# A nanobody against a Flavobacteriaceae DUF2141 protein

The starting design is a 113-residue nanobody that sits against the strands and neighbouring loops of its target, a DUF2141 domain-containing protein from Flavobacteriaceae. All structures and binding effects described here are computed, and none is measured.

Target: MKNQVFILMLILGCGFVKAQETEGATIKMEITNIENAEGQMLIGLYDSEGNWLNKTFKGIFGKIKNGRCTAEFNNVSDGTYAISVFHDENNNGELDTNFMGIPKEDTGASNNAPANFGPPEWEDAKFEVKGKTIKQTIKL

Starting nanobody: QVQLQESGGGLVQAGGSLRLSCAASGNTSGISLMGWYRQAPGKEREFVAAIWFNGNPNYADSVKGRFTISRDNAKNTVYLQMNSLKPEDTAVYYCASDFGKYWGQGTQVTVSS

Computed backbone of the complex, before any changes:
């Protein structure tokens, strides 16, 4: 009886419990195999299939050092997400493509989702966030 | 179909200030990244500043500490506050969205000595 009353009083009487339930996770990213340090890395976090490669939930500009870029999304609520990364090598703000529509600049996605026949698919790129630190290594 | 409209360009003396605005209209759902690029005569277009929907900005080294980018998501408008202007800042300034999917027509900024 004591434990049930204690739990009920803490849940009902303390807004602190609500704050703990909303504490987000951290998504740590390591982007590797970046050909050169020119330009910047554009890193987008997507929170649904409907928004995939259309509207980001959060975005980061990443600095490139020694062929690598590290970044974090902090305070991410539980849910399903995907990441896209894009090396804007010449800082022109455009994703350059060859005559076949294949990007000239290196791109990548969470889970190293492939882009062999067009953009990476949500189903391949998606991952779950469940209150724990998540690591994503994306090789360009 | 998104249209980007720049405003606020003009002629200013060195050391002066200007504020550029870029308003997005049309189907503006899904605009994640907005920014400013500039092109001086005889030079390639170069990055100036950009800002994500969640407010994370970035700046070219040549403008850090002098320029500030901001956005009003309710108005789909991005601003570039340009302080301590130099003659080297003279260029046509272009607003762009989402990796160059949409571009404005540009606004001239001329900084005289």
């Amino acid at each position: 009886m004591k434990n049930q009353v204690f739990i009920l009083m803490l849940i009902l009487g303390c807004g602190f419990v609500k704050a703990q339930e909303t504490e987000g996770a951290t998504i740590k990213m390591e982007i590797t195999n970046i050909e050169n340090a020119e330009g910047q890395m554009l890193i987008g976090l997507y929170d649904s299939e409907g928004n995939w490669l259309n509207k980001t939930f959060k975005g980061i500009f990443g600095k490139i050092k020694n062929g690598r870029c590290t970044a974090e999304f902090n305070n991410v609520s539980d849910g399903t997400y995907a990441i896209s990364v894009f090396h804007d090598e010449n800082n022109n703000g455009e994703l350059d493509t060859n005559f076949m529509g294949i990007p000239k600049e290196d791109t990548g996605a969470s889970n190293n989702a492939p882009a062999n026949f067009g953009p990476p698919e949500w189903e391949d790129a998606k991952f779950e966030v469940k209150g724990k630190t998540i690591k994503q290594t994306i090789k360009l | 179909q998104v249209q980007l409209q720049e405003s606020g360009g003009g002629l200013v003396q060195a050391g002066g200030s200007l504020r550029l605005s870029c308003a997005a209209s049309g189907n503006t759902s899904g605009i994640s990244l907005m920014g400013w690029y500039r092109q001086a005569p005889g030079k390639e277009r170069e990055f100036v500043a950009a800002i994500w929907f969640n407010g994370n900005p970035n700046y070219a080294d040549s403008v850090k500490g002098r320029f500030t980018i901001s956005r009003d998501n309710a108005k789909n408008t991005v601003y570039l506050q340009m302080n301590s202007l130099k003659p080297e800042d003279t260029a046509v300034y272009y607003c762009a969205s989402d990796f160059g999917k949409y571009w404005g027509q540009g606004t001239q900024v001329t900084v005289s000595s």

Numbering runs sequentially along each chain, without an antibody scheme. The nanobody's CDR2 lies across the target's strands, CDR1 meets target Thr56, and CDR3 reaches target Leu42 and Phe86. Framework residues cover the target loop from Asn91 to Glu94, where binder Arg45 forms a salt bridge with Glu94. Each candidate is made from the current lead, initially this design, and compared with it. Swaps always refer to the nanobody.

## CDR2 and CDR3 at the hydrophobic patch

The first candidate is Trp52Leu. This CDR2 tryptophan rests against target Leu42, Ile43, Thr56, Gly59, Ile60 and Phe61. The predicted result is a loss of binding relative to the current lead. The variant has no reliable placement on the target, probably because leucine cannot cover the surface spanned by the flat indole ring.

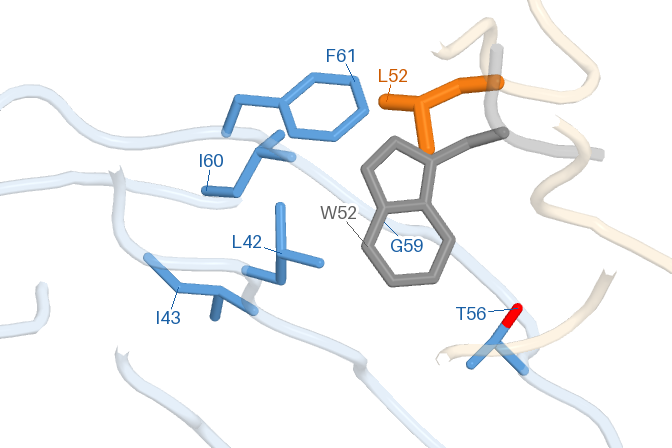
Trp52Leu near target Leu42, Ile60 and Phe61, with the old side chain gray, the new one orange and target residues blue. These views use one predicted model apiece and draw its polar contacts as dashes; the description keeps to bonds found in a majority of the models.

Phe99Leu changes the CDR3 residue that leans on target Leu42 and Phe86. The computed outcome is a gain in binding, and this candidate becomes the current lead. Leucine keeps both partners, while binder Trp52 gains a hydrogen bond to the backbone of target Ile60. The smaller hydrophobic side chain may let the loops settle differently in this background.

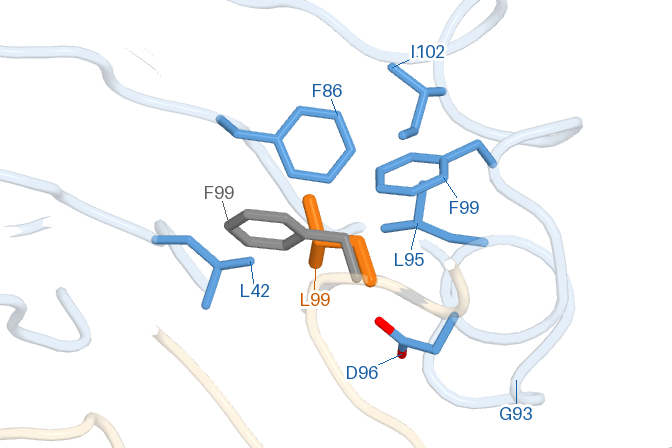
Phe99Leu near target Leu42, Phe86 and Leu95.

Asp98Thr, Leu99Phe and Gly100Asn come together in CDR3. In the current lead, Leu99 touches target Leu42 and Phe86, while its neighbours have no steady partner. The prediction marks this candidate as a heavy loser for binding. No dependable pose emerges. Replacing glycine may restrict the loop's shape, but the swaps cannot be judged separately.

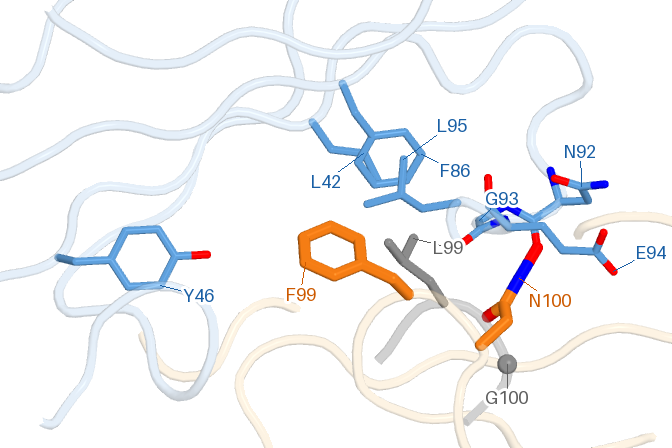
Leu99Phe and Gly100Asn near target Leu42, Phe86 and Gly93.

## The loops beside target Lys55 and Thr56

Ser29Trp enlarges a CDR1 residue that only grazes target Lys55. The modelled effect on binding is a probable impairment. Tryptophan does lie against Lys55, but binder Trp52 loses its hydrogen bond to target Ile60. Extra bulk at the rim may disturb the seating of the centre.

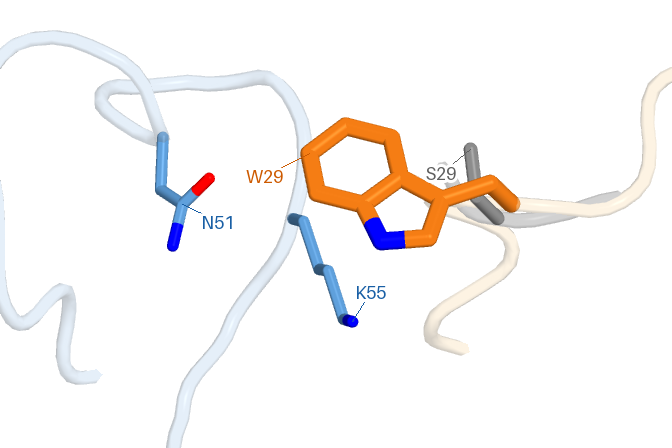
Ser29Trp near target Asn51 and Lys55.

The next candidate combines Ile31Ala and Ser32Arg in CDR1 with Asn58Ile in CDR2. Ile31 hydrogen-bonds through its backbone to target Lys55, and Ser32 bonds to the backbone and side chain of target Thr56. Asn58 bonds to target Gln40 and touches Phe61. Predicted recognition is far poorer than in the current lead, and the complex cannot be placed with confidence. Arginine may be too long for serine's niche, and isoleucine has no side-chain hydrogen bond to offer, though neither is tested alone.

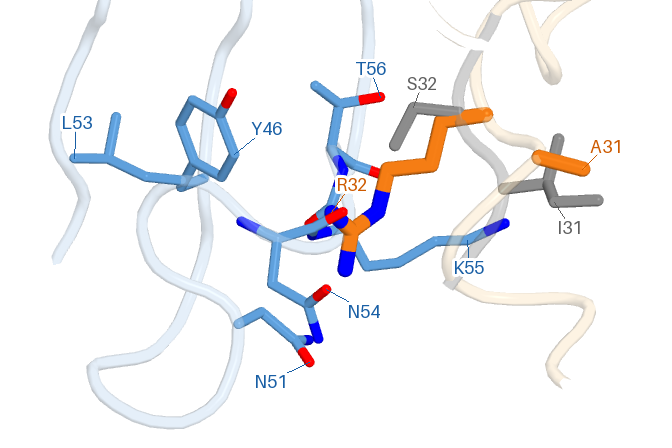
Ser32Arg and Ile31Ala laid onto the earlier pose, near target Asn54, Lys55 and Thr56.

Ile31Tyr alters only the residue whose backbone bonds to target Lys55. The swap is predicted to make the nanobody bind worse. Tyrosine finds no lasting contact, and binder Ser32 loses its bond to the target Thr56 side chain while coming to rest on Lys55. A new bond from binder Trp103 to target Glu94 and relief of a lysine–lysine approach apparently fail to offset the disturbance in CDR1.

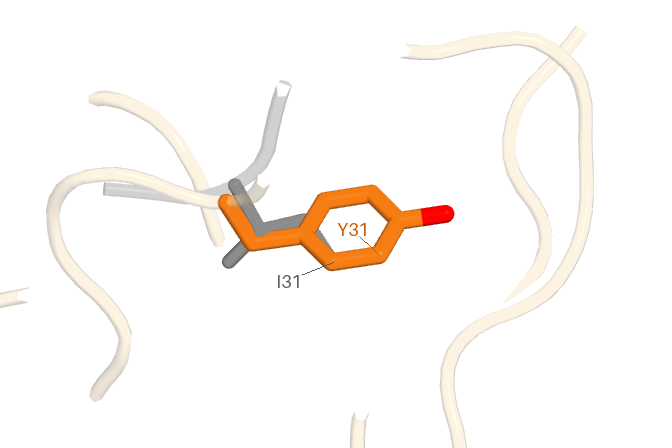
Ile31Tyr, with no target residue close enough to be drawn.

Phe53Asn replaces a CDR2 ring that lies against target Lys55. The predicted result is a gain in binding, and the swap joins Leu99 in the new current lead. Asparagine hydrogen-bonds to both the backbone and the side chain of target Thr56. A neutral amide, able to donate and accept, seems to suit this polar edge better than a hydrophobic ring.

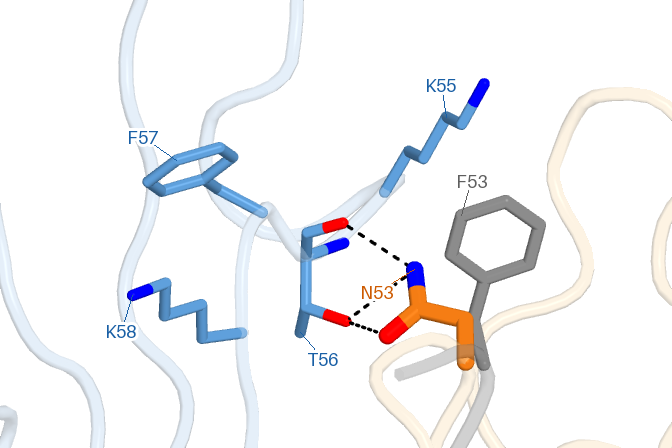
Phe53Asn near target Lys55, Thr56 and Lys58.

## The strand face and its margins

Asn56Asp, Asn58Gly and Leu99Phe are made together. Asn56 bonds to the backbone of target Gly59, and Asn58 engages target Gln40 and Phe61. Leu99 now touches target Leu42, Phe86 and Leu95. The computed outcome is a loss of binding. Asp56 rests on target Ile60 without the Gly59 bond, Gly58 only brushes Phe61, and Phe99 retains just Leu42. Binder Ala50 also leaves target Phe61, and Trp52 loses its Ile60 bond. The loosening appears widespread and cannot be assigned to one swap.

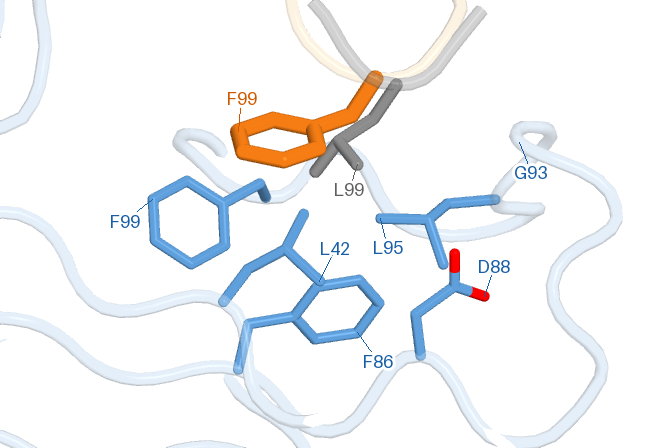
Leu99Phe near target Leu42, Phe86 and Leu95.

Another candidate carries Gly30Pro, Asn56Lys and Leu99Arg. Gly30 skims target Asn54 and Lys55, Asn56 holds the target Gly59 backbone, and Leu99 occupies the hydrophobic patch. By prediction, this one loses heavily on binding, and it yields no trustworthy pose. A charge beside target Leu42 and Phe86 is a plausible cause, as are a stiffened CDR1 and the loss of the amide at binder position 56.

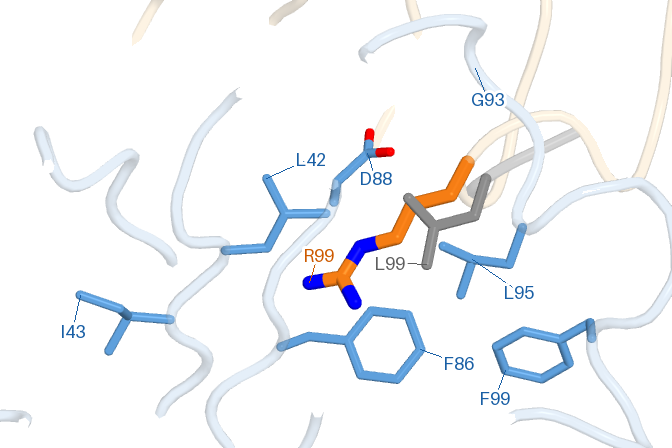
Leu99Arg laid onto the earlier pose, near target Leu42, Phe86 and Asp88.

Ser29Gly, Trp52Phe and Gly100Glu touch all three CDRs. In the current lead, the Ser29 backbone bonds to target Lys55, the Gly100 backbone bonds to target Gly93, and Trp52 spans the strands with its Ile60 bond. The modelled verdict on binding is a probable impairment. Phe52 keeps target Gly59, Ile60 and Phe61 but gives up Leu42, Ile43, Thr56 and the hydrogen bond. Gly29 has no steady contact, and Glu100 merely grazes target Asn92 to Glu94. These losses together presumably outweigh a new bond from binder Tyr37 to the target Asn92 backbone.

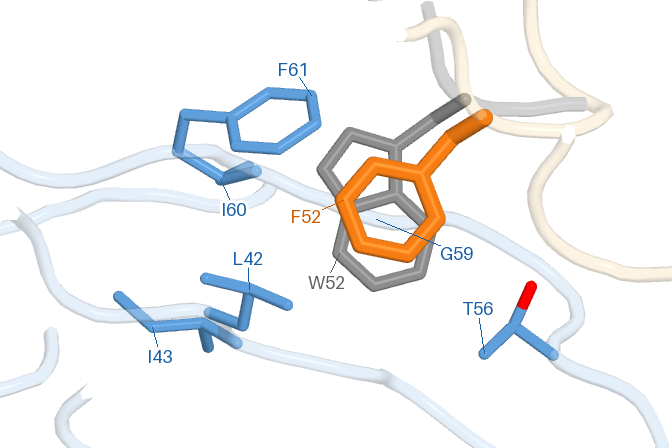
Trp52Phe near target Leu42, Ile43, Ile60 and Phe61.

Ala50Phe enlarges a CDR2 residue that sits against target Phe61. Recognition is computed to be far poorer than in the current lead. No convincing pose is found, which suggests that the surfaces meet too closely here to admit another ring.

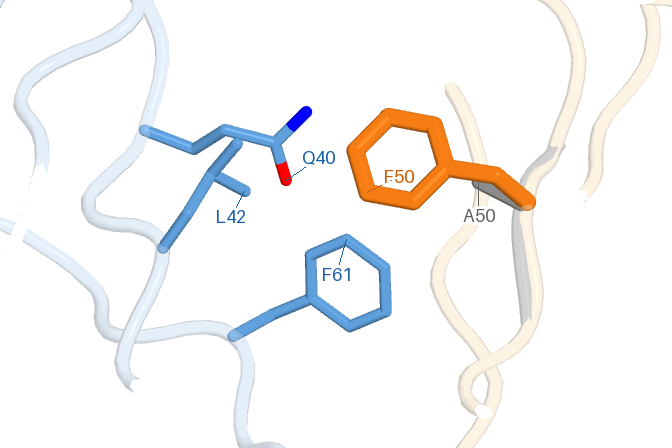
Ala50Phe laid onto the earlier pose, near target Gln40, Leu42 and Phe61.

Ser29Thr adds a methyl group to the residue whose backbone bonds to target Lys55. The nanobody is predicted to bind about as before, and the current lead stays. Threonine only brushes Lys55, so that bond seems to matter little. The position apparently tolerates a small change better than it does tryptophan.

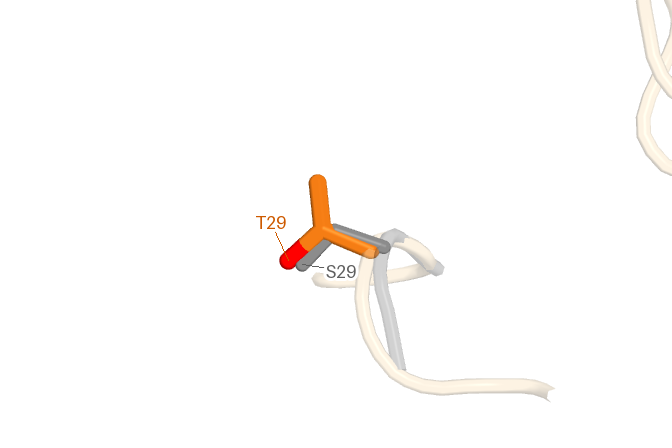
Ser29Thr, with no target residue close enough to be drawn.

Trp52Leu is now examined alongside Asn53 and Leu99. The tryptophan still covers the target's strands from Leu42 to Phe61 and bonds to the Ile60 backbone. The predicted result is a large loss of binding. Again no reliable pose appears, so the new hydrogen bonds next door seem unable to stand in for the indole.

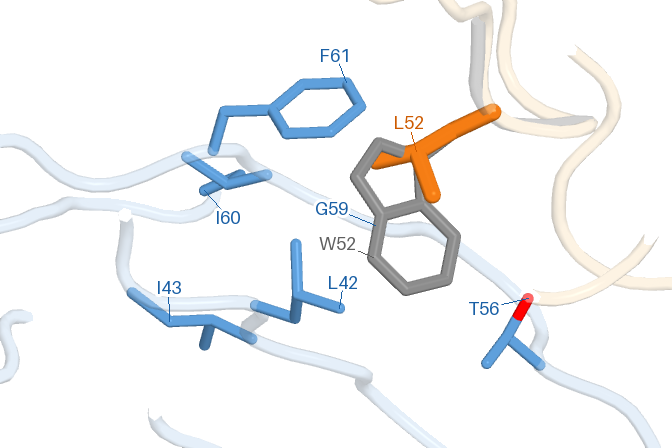
Trp52Leu laid onto the earlier pose, near target Leu42, Thr56, Ile60 and Phe61.

## Polar contacts around target Thr56 and Lys58

Asn53Asp puts a charge on the residue that bonds to the backbone and side chain of target Thr56. The computed outcome is a large loss of binding. Aspartate trades those bonds for a salt bridge with target Lys55. Binder Ser29 loses its Lys55 bond, while binder Phe47 gains a backbone bond to target Asn91. A carboxylate cannot donate as an amide does, and it costs more to strip of water, which may explain why the ion pair is a poor exchange.

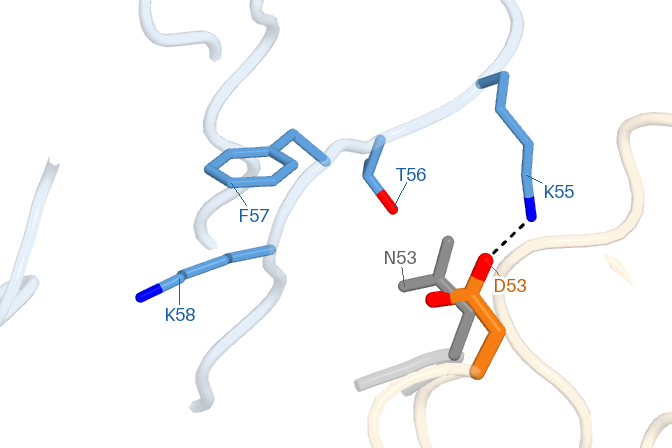
Asn53Asp near target Lys55, Thr56 and Lys58.

Ser32Gly removes the CDR1 side chain that nestles against target Thr56 and hydrogen-bonds to it. The prediction makes this swap a loser for binding. Glycine hardly reaches Thr56, and other bonds vanish as well: binder Ser29 to target Lys55, Trp52 to Ile60, and Asn53 to the Thr56 side chain. The serine probably helps align a network shared by both loops.

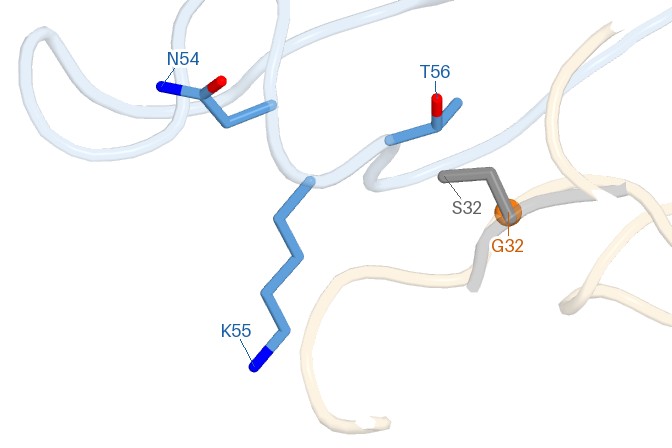
Ser32Gly near target Asn54, Lys55 and Thr56.

Asn54Asp, Asn58Ser and Leu99Phe form the next candidate. Binder Asn54 rests on target Lys58 and bonds to the Gly59 backbone. Asn58 engages target Gln40 and Phe61, and Leu99 touches target Leu42, Phe86 and Leu95. The modelled effect on binding is a probable improvement, and all three swaps enter the current lead. Asp54 stays against Lys58 without the Gly59 bond, and Ser58 keeps both partners. Phe99 contacts Leu42 and Phe86 and forms a backbone bond with Leu95, while binder Ser32 gains a bond to the backbone of target Asn54. An acid near the lysine may help, but no swap can take individual credit. Since leucine earlier outperformed phenylalanine at position 99, the preference there may depend on its surroundings.

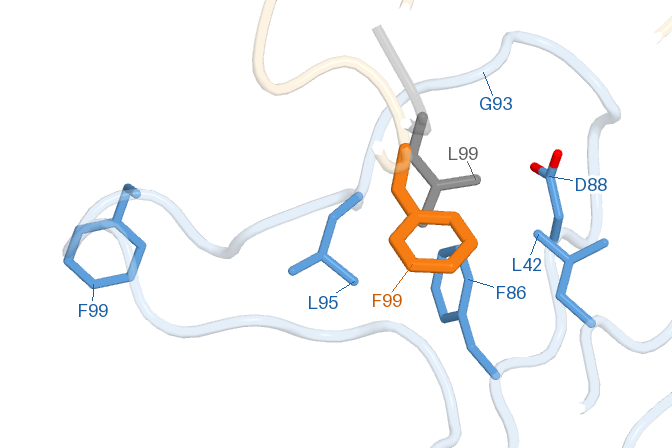
Leu99Phe near target Leu42, Phe86 and Leu95.

## The whole interface

That candidate is the best overall. It differs from the start by Phe53Asn, Asn54Asp and Asn58Ser, with position 99 back at phenylalanine. Its predicted binding is far better than the starting design's, and confidence in the modelled interface is moderate.

Final nanobody: QVQLQESGGGLVQAGGSLRLSCAASGNTSGISLMGWYRQAPGKEREFVAAIWNDGNPSYADSVKGRFTISRDNAKNTVYLQMNSLKPEDTAVYYCASDFGKYWGQGTQVTVSS

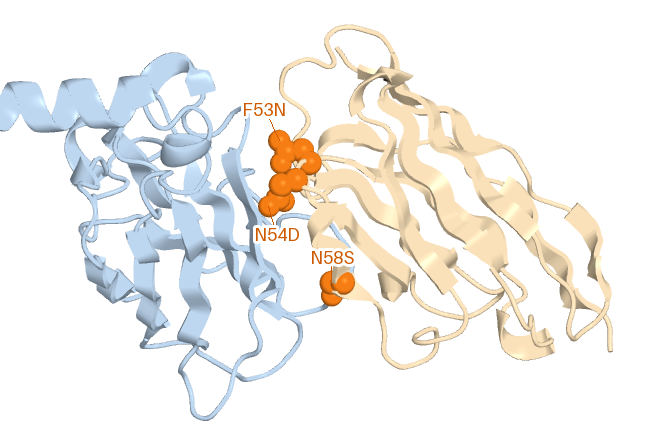
The final complex, with the target pale blue, the nanobody pale orange and side chains that differ from the start as orange spheres.

The predictions favor a hydrophobic centre bordered by closely fitted hydrogen bonds. Binder position 52 calls for tryptophan across the target's strands, and position 50 for a small residue against target Phe61. Position 99 suits leucine or phenylalanine beside target Leu42 and Phe86. Target Thr56 is best served by the small, neutral polar side chains of binder Ser32 and Asn53.

On less direct evidence, the predictions also favor binder Asn56 at the target Gly59 backbone and a compact hydrogen-bonding residue at position 58 for target Gln40. Binder Asp54 is compatible with target Lys58, and Gly100 allows backbone pairing with target Gly93. The framework contacts with target Asn91 to Glu94 persist but are not tested by any swap.

The changes to avoid are aromatic bulk at binder positions 29, 31 and 50, shrinking Trp52, removing the Ser32 side chain, and placing an acid at position 53, even though it can pair with target Lys55.